# Shaping a minibinder for an ABC transporter ATP-binding protein

The starting design is a helical minibinder of 67 residues that rests its first and fourth helices against the target, a bacterial ABC transporter ATP-binding protein. All structures and outcomes here are computed predictions, plausible but untested by experiment.

Target sequence: MEILNVRGLCKRYPSFELKDVSFAMQSGTIMGFVGRNGAGKSTTLKSMLNFVHPDAGGVEFFGLDFRNHELEIKERISFTFGEVNFYPKKRIRDVTDVFRRFFRSWDETAYRCLLERFELVETKKLDELSQGMRVKYAVALSLSHGAELILLDEPTSGLDPVSRDDLLDVFRDVVAENGASILFSTQIMTDLEKCADTITYIHKGRILASTTLGEFTGAYRNVSGESARTGDDVRGLLIGCRERDGRLEALIRAENAPTAEANGLQVGAADLESIMIHLERK

Starting design: MKNLSPKEKKFILLKKIFEYQMNGYRQELKDLVEANEDLSEEEKKEIMEIIDDSQAETHDLIAEGLD

The binder's first helix lies across an aromatic target surface that includes Phe51, Tyr87, Phe99 and Phe102. Its fourth helix shares part of that surface and forms salt bridges toward the rim, where the target presents Lys90 and Arg101.

## The target's Phe86 to Lys90 loop

What happens with A35S in the second helix and A56D in the fourth?

Predicted binding is improved, and both replacements enter the running best. Binder position 35 makes no lasting contact either way. Ala56 only grazes the target's Lys90, whereas Asp56 lies against target Lys89 and Lys90 and hydrogen-bonds to their backbone. That is a plausible source of the gain, though neither replacement is tested alone.

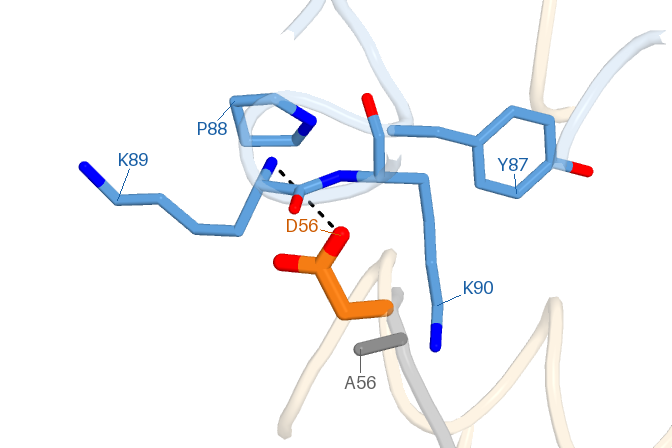
A56D beside target Tyr87 to Lys90, with the old side chain gray, the new one orange and target residues blue. The close-ups each come from a single predicted structure, whose polar contacts are dashed; the text goes by what most predictions agree on, which may be fewer bonds.

How does the neighbouring Q55S fare?

It leaves predicted binding about unchanged and is not kept. Gln55 leans on target Phe86 and Pro88, while serine hydrogen-bonds to the Phe86 backbone and touches Tyr87, apparently an even trade.

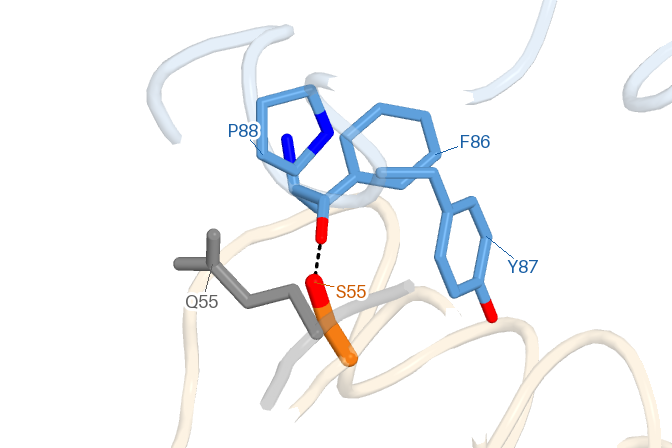
Q55S with target Phe86, Tyr87 and Pro88.

## The aromatic surface and its edges

What if L14A in the first helix is paired with L66Y in the fourth?

The pair is computed to be strongly unfavorable and is dropped. Both leucines cover target Phe102, and Leu66 also meets target Arg101. The candidate cannot be placed reliably on the target, so contacts cannot show which replacement is responsible.

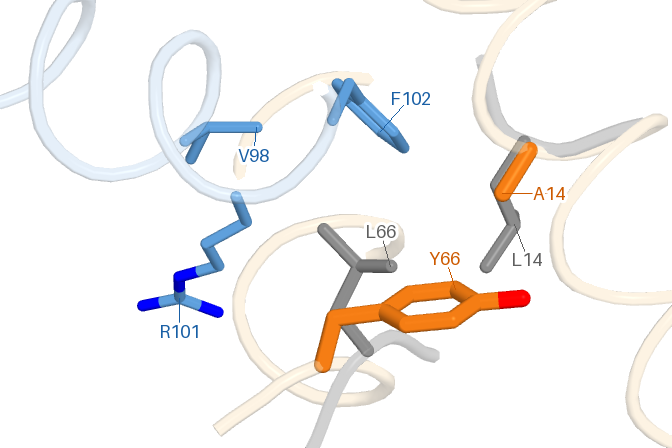
L14A and L66Y near target Val98, Arg101 and Phe102.

What does F18Q do in the first helix?

Predicted binding is greatly improved, making this the running best. Phe18 touches target Tyr87, Val98, Phe99 and Phe102; glutamine keeps Tyr87 and Phe102 and hydrogen-bonds to the tyrosine through its side chain. Binder Lys15 also gains a salt bridge to target Glu75, while binder Lys16 loses one to Glu70. A slimmer side chain may let the helix settle better.

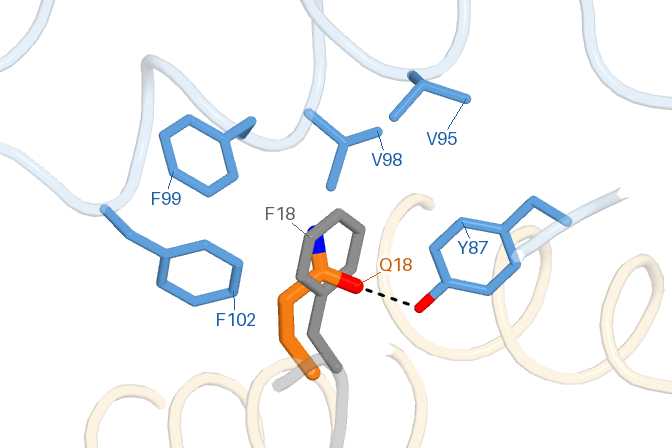
F18Q among target Tyr87, Val98, Phe99 and Phe102.

And Y25W, in the loop after the first helix, with H59D in the fourth?

Predicted binding is sharply reduced, and neither is retained. Tyr25 rests on target Lys46, Phe51 and Phe81, and His59 on target Tyr87, Lys90 and Val98. No dependable pose emerges for the candidate; extra bulk or a negative charge near target Asp94 could be at fault.

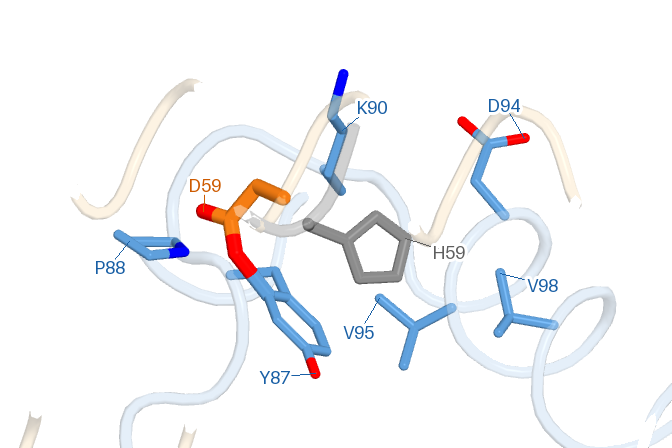
H59D near target Tyr87, Lys90, Asp94 and Val98.

How about Y25L alone?

This replacement is computed to be favorable and is carried forward. Leucine keeps the contacts with target Lys46 and Phe51 and gives up Phe81, suggesting that a moderate hydrophobic side chain suffices at this edge.

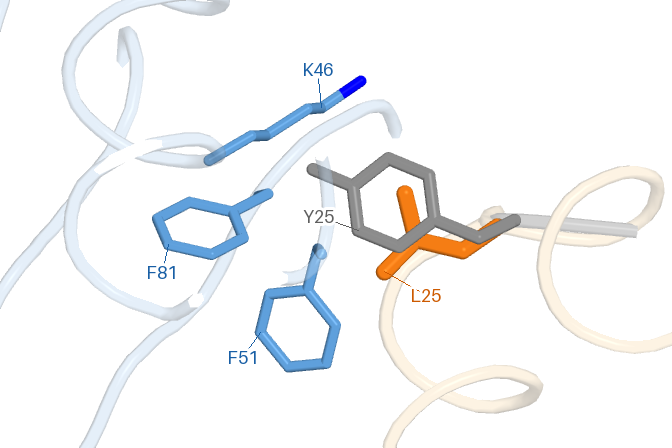
Y25L with target Lys46, Phe51 and Phe81.

What follows from restoring phenylalanine with Q18F?

Predicted binding is reduced, so Gln18 stays. The ring regains target Val98 and Phe99, but binder Lys15 loses its bonds to target Glu75 and the Phe102 backbone, and binder Gln55 its bond to the Tyr87 backbone. The extra packing seems to come at the expense of polar contacts elsewhere.

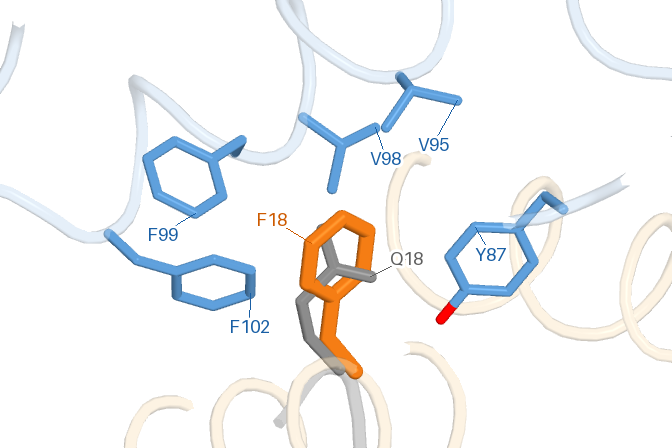
Q18F amid target Tyr87, Val98, Phe99 and Phe102.

What is the effect of H59F?

Predicted binding is essentially unchanged, and the running best keeps histidine. Phenylalanine holds the same contacts with target Tyr87, Lys90 and Val98 and adds Asp94 and Val95. Either ring appears to fit.

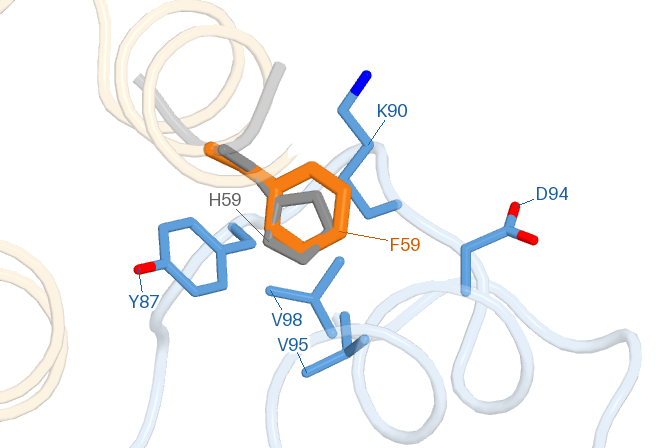
H59F beside target Tyr87, Lys90, Asp94, Val95 and Val98.

How does the first helix respond to M22E?

The replacement is computed to be highly unfavorable and is discarded. Met22 nestles among target Phe86, Tyr87 and Phe99, whereas the glutamate candidate has no trustworthy placement. Burying a charge among these rings probably costs too much in lost hydration.

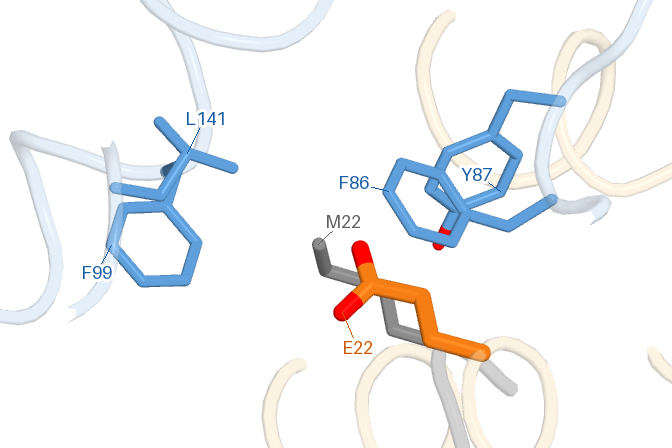
M22E laid onto the earlier pose, with target Phe86, Tyr87, Phe99 and Leu141.

## Around the target's Phe102 and Tyr87

What comes of K15M?

Predicted binding is greatly reduced, and lysine remains. Methionine still touches target Phe102 but can form neither the hydrogen bond to its backbone nor the salt bridge with target Glu75. Lysine's charged tip therefore seems to matter.

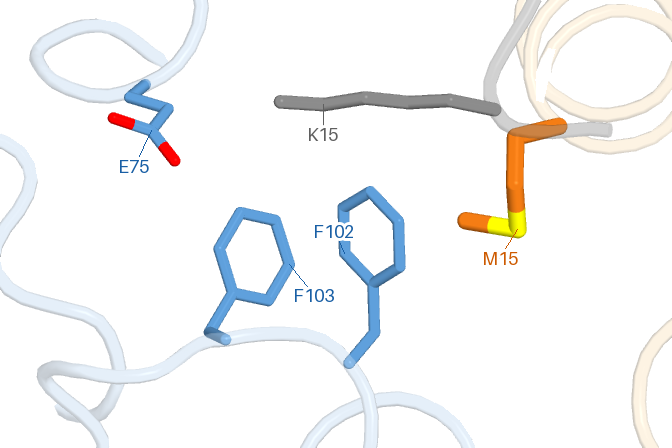
K15M with target Glu75, Phe102 and Phe103.

What about L66P, at the end of the fourth helix?

It is computed to be very unfavorable and is set aside. Leu66 contacts target Arg101 and Phe102, and its backbone hydrogen-bonds to the arginine. Proline holds no steady contact, and binder Asp67 loses its salt bridge to Arg101, perhaps because proline distorts the helix end.

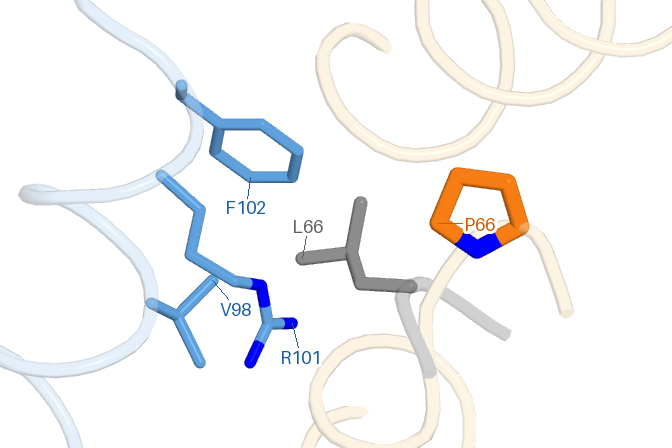
L66P near target Val98, Arg101 and Phe102.

How do D60Q and I62Y act together in that helix?

They leave predicted binding much reduced, so neither is adopted. Gln60 lacks Asp60's salt bridge to target Lys90. Tyr62 reaches beyond isoleucine's contact with target Phe102 to hydrogen-bond to target Tyr87, while binder Gln18 and Gln55 lose their bonds to that residue. Either disturbance could explain the drop.

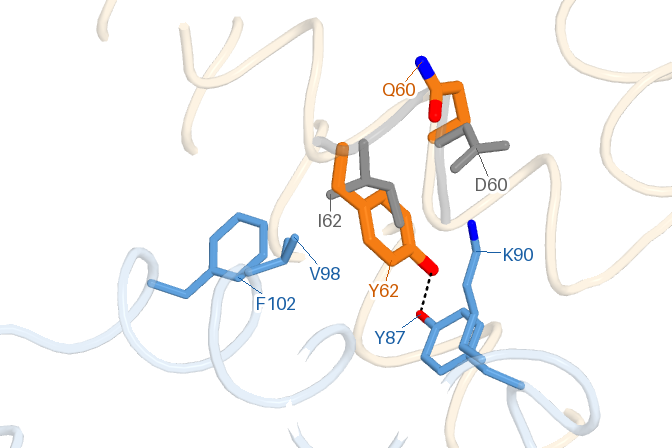
D60Q and I62Y with target Tyr87, Lys90, Val98 and Phe102.

What results from K15L combined with L25P?

This candidate is computed to be strongly unfavorable, and the running best stands. No reliable pose is found. Leucine cannot make Lys15's polar bonds, and proline may reshape the binder loop facing target Lys46 and Phe51, but their effects cannot be separated.

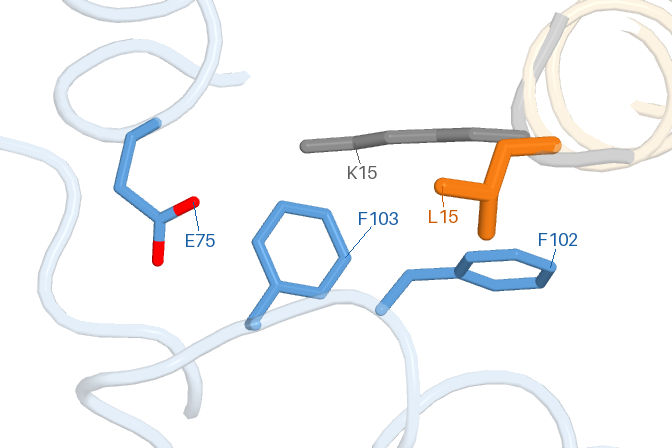
K15L laid onto the earlier pose, near target Glu75, Phe102 and Phe103.

Where does Q18M lead?

Predicted binding is about the same, and glutamine is retained. Methionine gives up the hydrogen bond to target Tyr87 and lies against Phe99 and Phe102. That bond thus looks dispensable; what methionine and glutamine share is a flexible, unbranched shape.

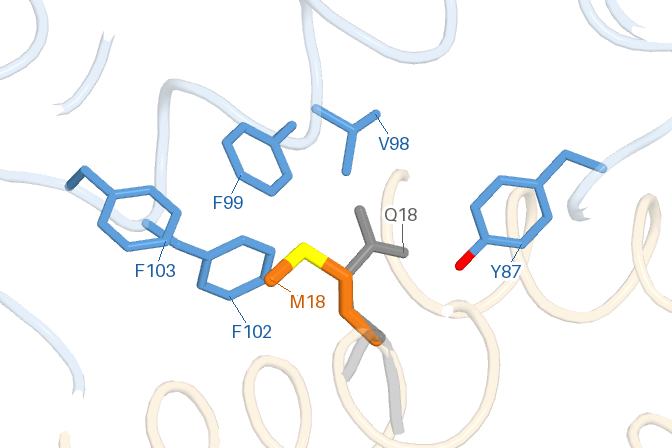
Q18M among target Tyr87, Phe99 and Phe102.

## The binder's tail and the end of its first helix

What does L66S do?

It is computed to be roughly neutral and is not carried forward. Serine still touches target Phe102 and hydrogen-bonds to target Arg101, which gains a bond to the backbone of binder Ala63 but loses its salt bridge with Asp67. Leucine's bulk appears unnecessary.

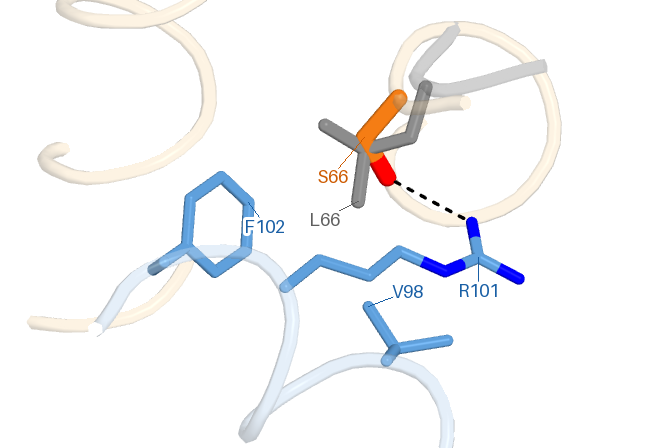
L66S beside target Val98, Arg101 and Phe102.

And L25M together with D67F at the binder's last residue?

Predicted binding is largely unchanged, so the running best stays. Met25 adds target Phe81 to leucine's contacts, while Phe67 rests against target Arg101 in place of a salt bridge. Both may be tolerated, or their effects may cancel.

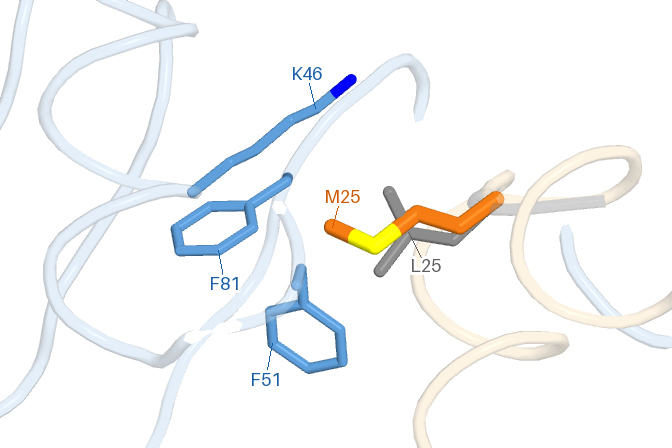
L25M with target Lys46, Phe51 and Phe81.

How does Q21T fare in the first helix?

Predicted binding is improved, and threonine is kept. Both side chains touch target Tyr87. Binder Lys15 loses its salt bridge to target Glu75, and binder Gln55 its contact with Pro88, so the contacts do not explain the gain.

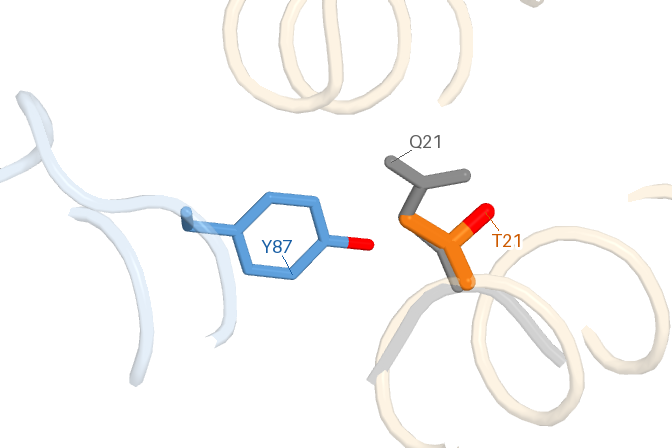
Q21T against target Tyr87.

## The whole interface

The best design overall carries F18Q, Q21T, Y25L, A35S and A56D. Its interface is modelled with confidence, and predicted binding is greatly improved over the start.

Final design: MKNLSPKEKKFILLKKIQEYTMNGLRQELKDLVESNEDLSEEEKKEIMEIIDDSQDETHDLIAEGLD

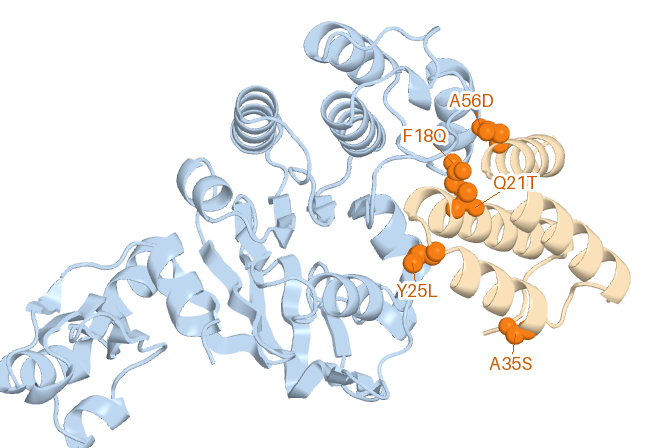
The final complex, with the target pale blue, the binder pale orange and side chains that differ from the start as orange spheres.

The predictions favor a binder that covers the target's aromatic surface without crowding it. Binder Phe11, Leu14 and Ile62 surround target Phe102, hydrophobic Met22 sits among Phe86, Tyr87 and Phe99, and leucine suits binder position 25. Position 18 does better with flexible glutamine or methionine than with phenylalanine, 21 prefers threonine to glutamine, and 59 accepts histidine or phenylalanine.

Around that core, the predictions favor polar anchors: binder Lys15 on the target's Phe102 backbone, Asp56 and Asp60 at its Lys89 and Lys90 loop, and leucine or serine at 66 bonding to its Arg101. They argue against a negative charge at 22, a nonpolar residue at 15 and proline at 66, and against assuming that more contacts make a better design.